The binder covered a mostly helical surface of the tellurite resistance protein TerB from Dokdonia, where small nonpolar side chains and aromatic rings lay beside a run of glutamates.

Target sequence: MPVRTKTLLYQNLGKLFYAIAASDTIIQDQEFEALQQCVQKYWKDYNDLNQVFEEEYTQVIEAVFEGVEAFELSAEEMFQDFISYKREHPQLFTNVLNTLIMATAKTIAYAFENVNTSEQKFLTQLENELSIIS

The starting design, an 88-residue minibinder: DEEIEEIIERLFAEAISLLAIIVNRIRDRRRRRRRDSSSRRRSRRRDRIEGVILYLLLLLLNFALESPDDDSIDILEALIDFLRALAA

Co-folded model of the target and the binder:
Amino acid sequence: MPVRTKTLLYQNLGKLFYAIAASDTIIQDQEFEALQQCVQKYWKDYNDLNQVFEEEYTQVIEAVFEGVEAFELSAEEMFQDFISYKREHPQLFTNVLNTLIMATAKTIAYAFENVNTSEQKFLTQLENELSIIS
Amino acid sequence: DEEIEEIIERLFAEAISLLAIIVNRIRDRRRRRRRDSSSRRRSRRRDRIEGVILYLLLLLLNFALESPDDDSIDILEALIDFLRALAA
Repeated sequence: MPVRTKTLLYQNLGKLFYAIAASDTIIQDQEFEALQQCVQKYWKDYNDLNQVFEEEYTQVIEAVFEGVEAFELSAEEMFQDFISYKREHPQLFTNVLNTLIMATAKTIAYAFENVNTSEQKFLTQLENELSIIS
Repeated sequence: DEEIEEIIERLFAEAISLLAIIVNRIRDRRRRRRRDSSSRRRSRRRDRIEGVILYLLLLLLNFALESPDDDSIDILEALIDFLRALAA
């Protein structure tokens, strides 16, 4: 996968995970920590299976999350940016990648004691979108 | 041109590495802030300023990715110089 394609994919994943974390509340440190643990554990293994491990690229997810959070950008707009990216590049969203994305989104959402209505709505929309076979 | 593509790949790797340093610095300050409440106000403002700069630089990075040419190289080099100053 070209460097530019991989970078853009991880940037859009950062927007998605930000949207889940920021859906209707101030982002909690537990949500960012959940993202970091998923990145270090599951996404590292994904990169290894694709014969490329470049820790800096998985860090792009975290950098986008921090940058978008600092601007307090709309969770809805960031979610839609991700959906648009996925629809423009469906060939990148394999079953393995979609499973990782969904697991990470749920881990972030459940970092709270309860999943709120906004998070549930995003999770449902995400699951439907990632079930579309390209 | 393959030579241009190699240069761009090298510059991207350096830019991403510098971004990782800045992100980790922000997170380390946030962890210390939870343990030491006396310095929370100044640390929050610095974290916010660094986050804003990160986002603007990510937008520039995206712009450089759209068309890999000599202009992209100039943008990436400027971005890296700025990131080095932030990471220092």

All structures and outcomes here were computed from models of the interface, not measured. Each candidate was made from the best design so far, the baseline, and compared with it.

The first candidate, A20->V in the binder's first helix, was predicted to bind more weakly. Alanine had rested against target Q59, and with valine no reliable binding pose emerged. A branched side chain may have been awkward to fit there.

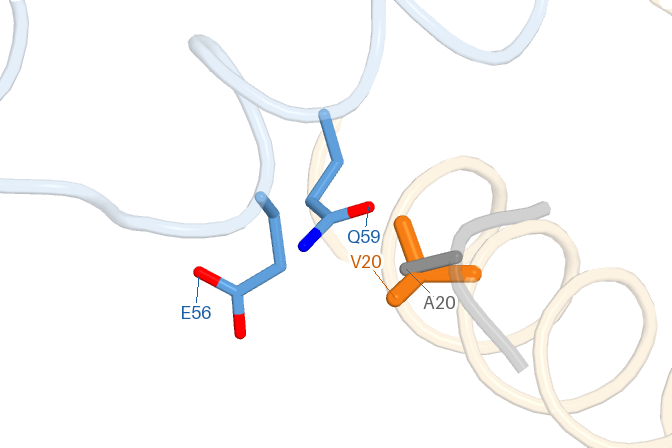
A20->V laid onto the earlier pose near target E56 and Q59, with the old side chain gray, the new one orange and target residues blue. In every panel, a dashed line is a polar contact in that particular model; the description keeps to bonds found in a majority of the models.

R27->M with Y55->R ranked far lower. Binder R27 had touched target F32, while Y55, on the second helix, had covered target G67, V68, F71 and L73. The complex became uncertain, plausibly because a charge replaced the ring on this nonpolar patch, although neither edit was tested alone.

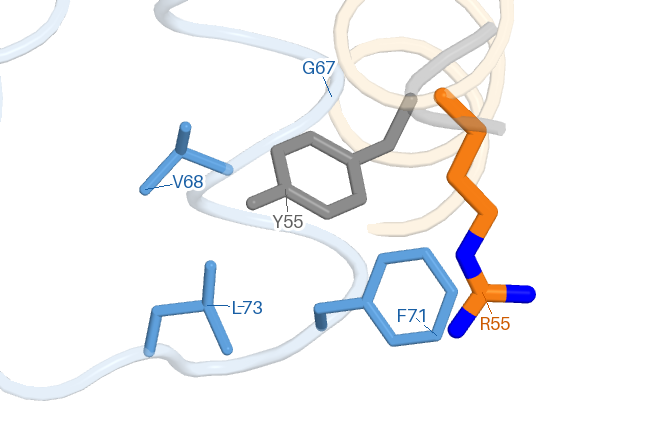
Y55->R laid onto the earlier pose beside target G67, V68, F71 and L73.

With V52->S and N62->S, the modelled interface deteriorated sharply. The valine had packed against target A70 and F71, and the asparagine had hydrogen-bonded to target Q11. Serines may have been too short for these roles, but no dependable pose was available to check.

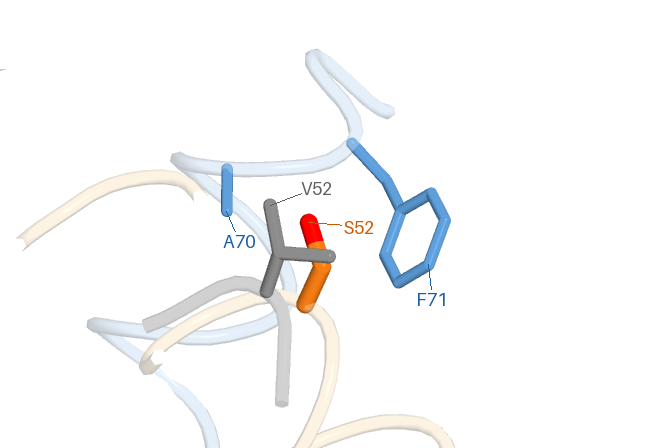
V52->S beside target A70 and F71.

N62->D alone was expected to give a much weaker binder. It turned the neutral amide facing target Q11 into a similarly sized carboxylate, which cannot donate a hydrogen bond, and the binder could no longer be placed with confidence.

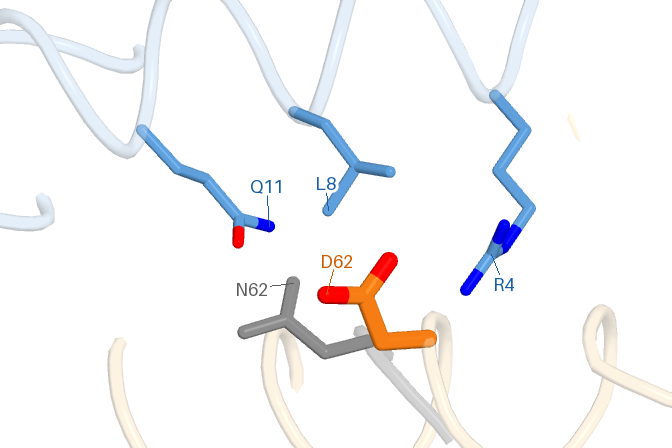
N62->D near target R4, L8 and Q11.

The candidate carrying E9->P and L65->Q ranked lower. The original side chains had lain against target V3 and R4, respectively, and the new pose was unreliable. Proline tends to disrupt helices and glutamine is more polar than leucine, so either could have contributed.

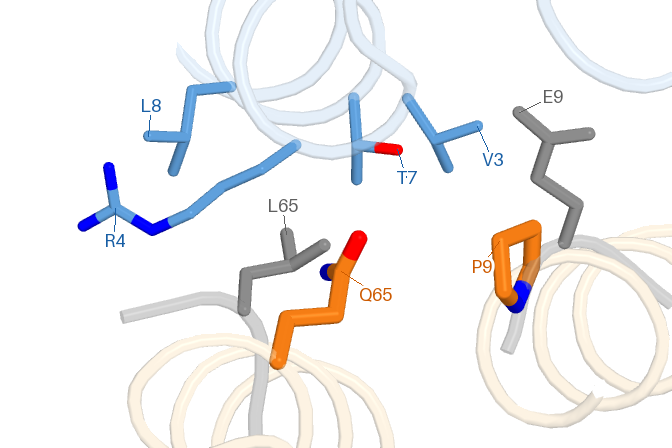
L65->Q and E9->P near target V3, R4, T7 and L8.

Predicted binding fell steeply with L61->K and P68->M. Binder L61 had made no consistent target contact, and P68, in a loop, had only grazed target R4. Those contacts did not explain why the pose became doubtful.

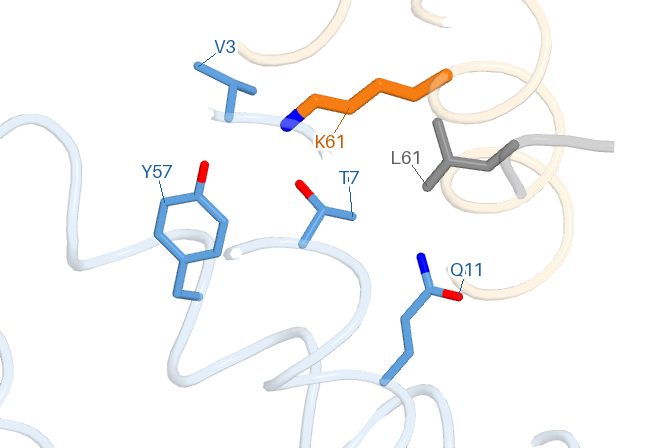
L61->K near target V3, T7, Q11 and Y57.

Combining F12->T with L65->R made the modelled interface much worse. The phenylalanine had packed against target V3 and the leucine against target R4. No convincing pose remained, perhaps because nonpolar surface was removed while a positive charge was brought near the target's arginine.

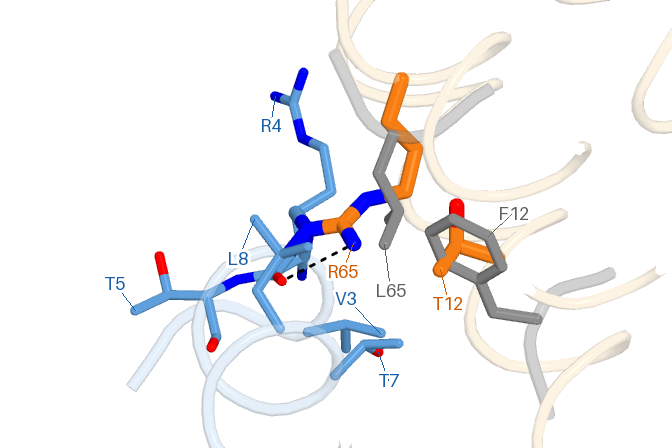
L65->R and F12->T near target V3, R4, T7 and L8.

V52->K was predicted to bind more tightly and became the baseline. Like valine, lysine packed against target A70 and F71, presumably using its hydrocarbon stem while its charge stayed in water. Elsewhere, binder F12 gained contact with target Y57 and binder A20 with target E56, so part of the benefit may have been indirect.

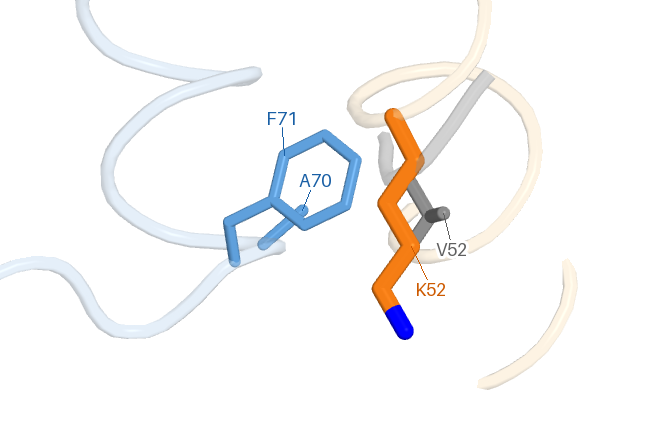
V52->K beside target A70 and F71.

On this baseline, I16->T with L65->F ranked lower. Position 16 kept target Y57 but lost E56, and position 65 kept target R4 but lost V3. Binder F12 also left target Y57, and new contacts from binder E9 and A13 to target V3 apparently did not compensate.

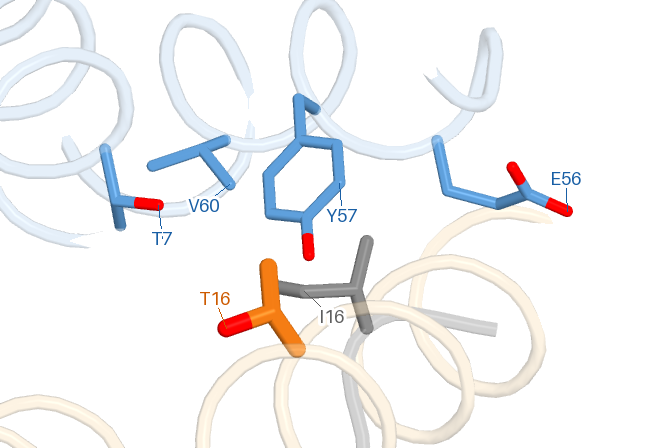
I16->T among target T7, E56, Y57 and V60.

A20->I left the ranking essentially unchanged and was not kept. Isoleucine reached target Y57 as well as E56, but the binder shifted, trading old contacts for new ones with target V3, R4 and T7. Gains and losses seemed to cancel.

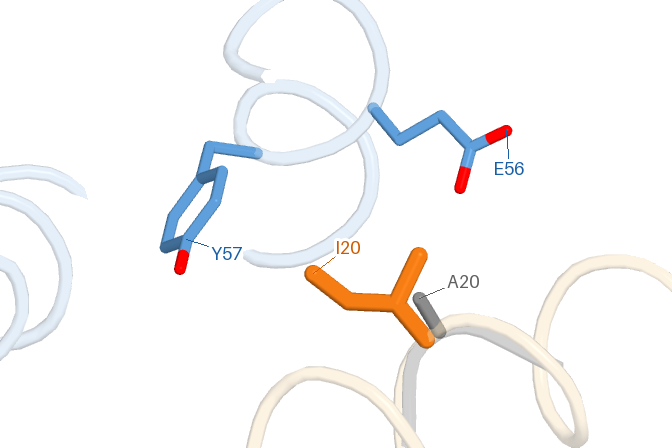
A20->I near target E56 and Y57, with the old binder laid onto the new pose.

R30->L was expected to make a weaker binder. This first-helix arginine had leaned on target F32 and formed salt bridges with target E66 and E69. Leucine, shorter and uncharged, found no lasting contact, suggesting that the acidic patch favored a long, positive side chain.

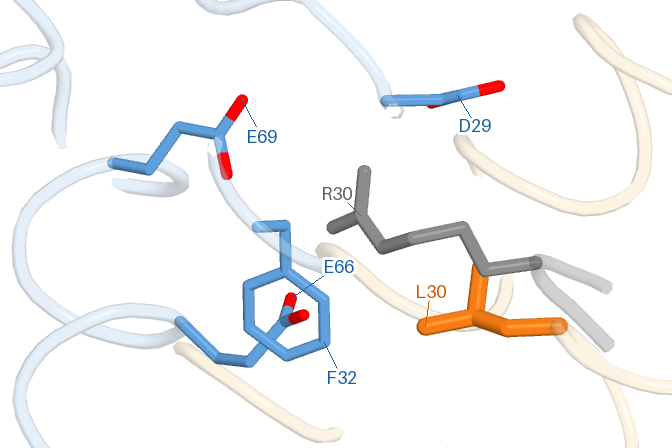
R30->L near target D29, F32, E66 and E69.

With G51->A and N62->D, the modelled interface improved greatly, and both edits joined K52 in the baseline. Glycine had only brushed target E66, G67 and A70, whereas alanine packed against E66 and may have steadied the second helix. Aspartate kept the hydrogen bond to target Q11 and added a backbone hydrogen bond to target R4. Binder R48 took over from R30 in pairing with target E69. Since N62->D alone had fared badly in the starting design, its effect probably depended on binder A51, K52 or both.

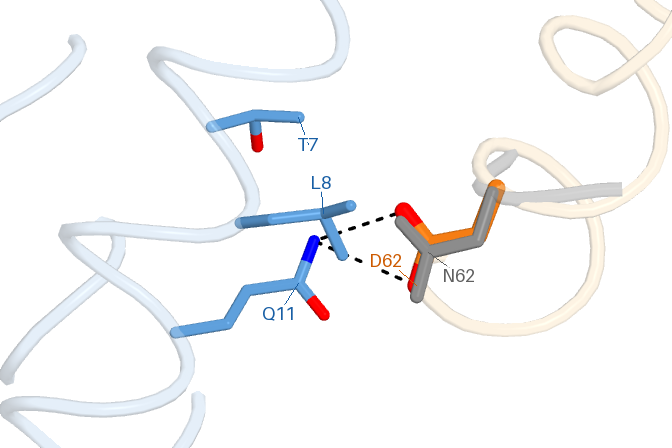
N62->D near target T7, L8 and Q11.

V23->L together with the reversion K52->V ranked far lower. Binder V23 had nestled among target Q59, E62 and A63, and K52 against target A70 and F71. The candidate had no trustworthy pose. Leucine may have crowded its site, but an earlier gain was also undone.

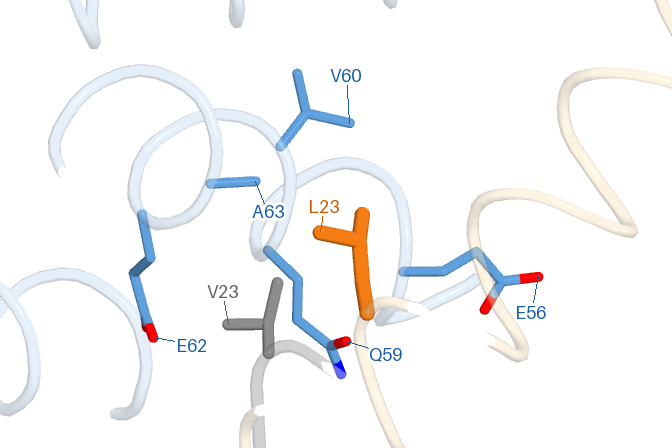
V23->L among target E56, Q59, V60, E62 and A63.

Much weaker binding was predicted for I16->E. Isoleucine had packed against target E56 and Y57. Glutamate hydrogen-bonded to target T7 but sat near the negative charge of E56, and neighboring contacts fell away. Repulsion and lost packing likely outweighed the new bond.

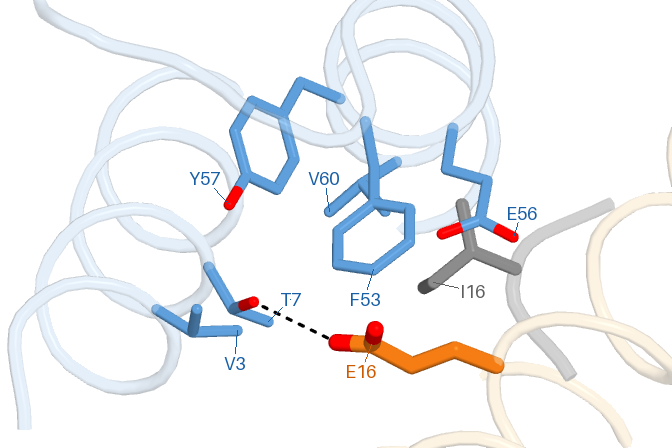
I16->E among target T7, E56, Y57 and V60.

The modelled interface deteriorated with V23->H and L61->S. Histidine retained valine's partners and added hydrogen bonds to target Q59 and E66, while position 61 still had no regular target contact. However, binder N24 lost its bond to target Q59, and binder F12 and I16 lost some packing, which may have cost more than was gained.

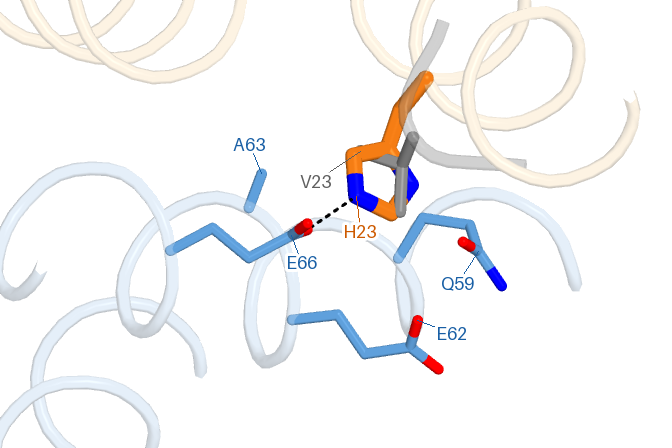
V23->H among target Q59, E62, A63 and E66.

E66->Q, in the binder's second helix, ranked lower. Glutamate had lain against target R4, whereas glutamine hardly reached it. Removing the negative charge probably reduced attraction to the arginine, although no salt bridge had been seen.

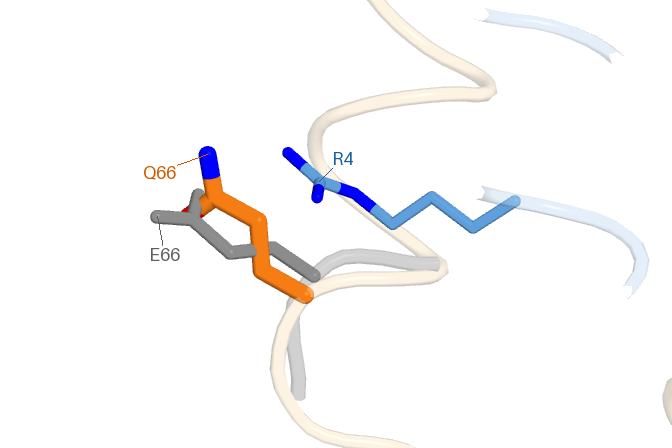
Binder E66->Q beside target R4.

A20->I, tried again on the newer baseline, was predicted to bind more weakly. Isoleucine touched target E56 and Q59 just as alanine had, but binder F12, I16 and V23 lost contact with target Y57, E56 and E62, respectively. The extra bulk seemed to disturb the seating of the first helix.

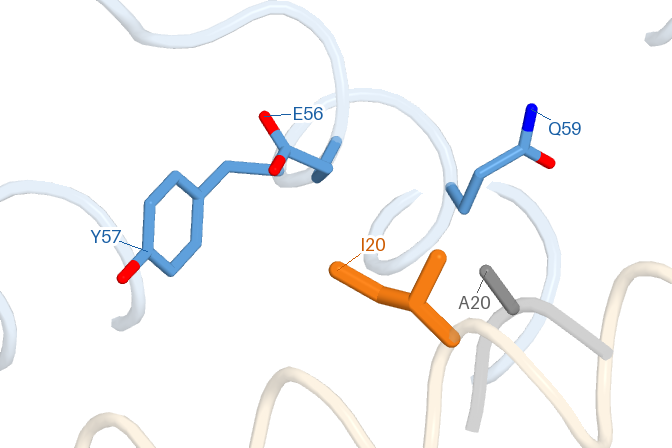
A20->I near target E56, Y57 and Q59.

N24->Q ranked about level with the baseline and was not adopted. The longer amide gave up the hydrogen bond to target Q59 without finding another steady partner, which suggested that this bond contributed little.

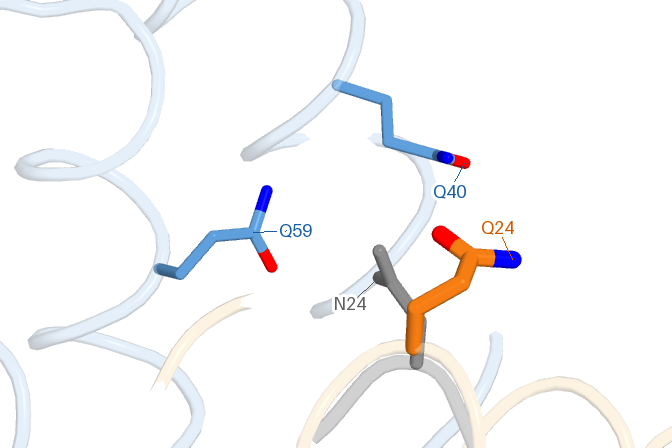
N24->Q near target Q40 and Q59.

The best design overall carried G51->A, V52->K and N62->D. It ranked far above the start, and its interface was predicted with confidence.

Final sequence: DEEIEEIIERLFAEAISLLAIIVNRIRDRRRRRRRDSSSRRRSRRRDRIEAKILYLLLLLLDFALESPDDDSIDILEALIDFLRALAA

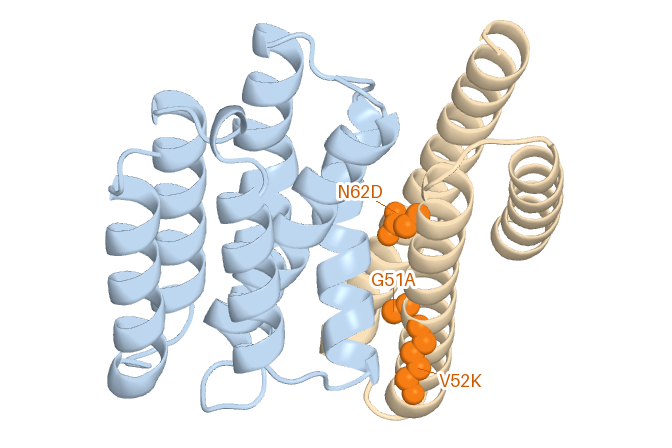
The final complex, with the target pale blue, the binder pale orange and side chains that differ from the start as orange spheres.

On the binder's first helix, the predictions favored nonpolar F12 and I16 against target Y57, compact A20 and V23 near target Q59, and arginines facing the acidic stretch, notably R30 opposite target E66. On the second helix, they favored aromatic Y55 and long-stemmed K52 over target F71, small A51 together with D62, and an acidic residue at position 66 near target R4. They argued against a negative charge at binder position 16, removing the charge at 30 or 66, and adding bulk at 20. Larger residues at 23 and replacements for binder F12, Y55 or L65 also fared poorly, though only as parts of paired edits.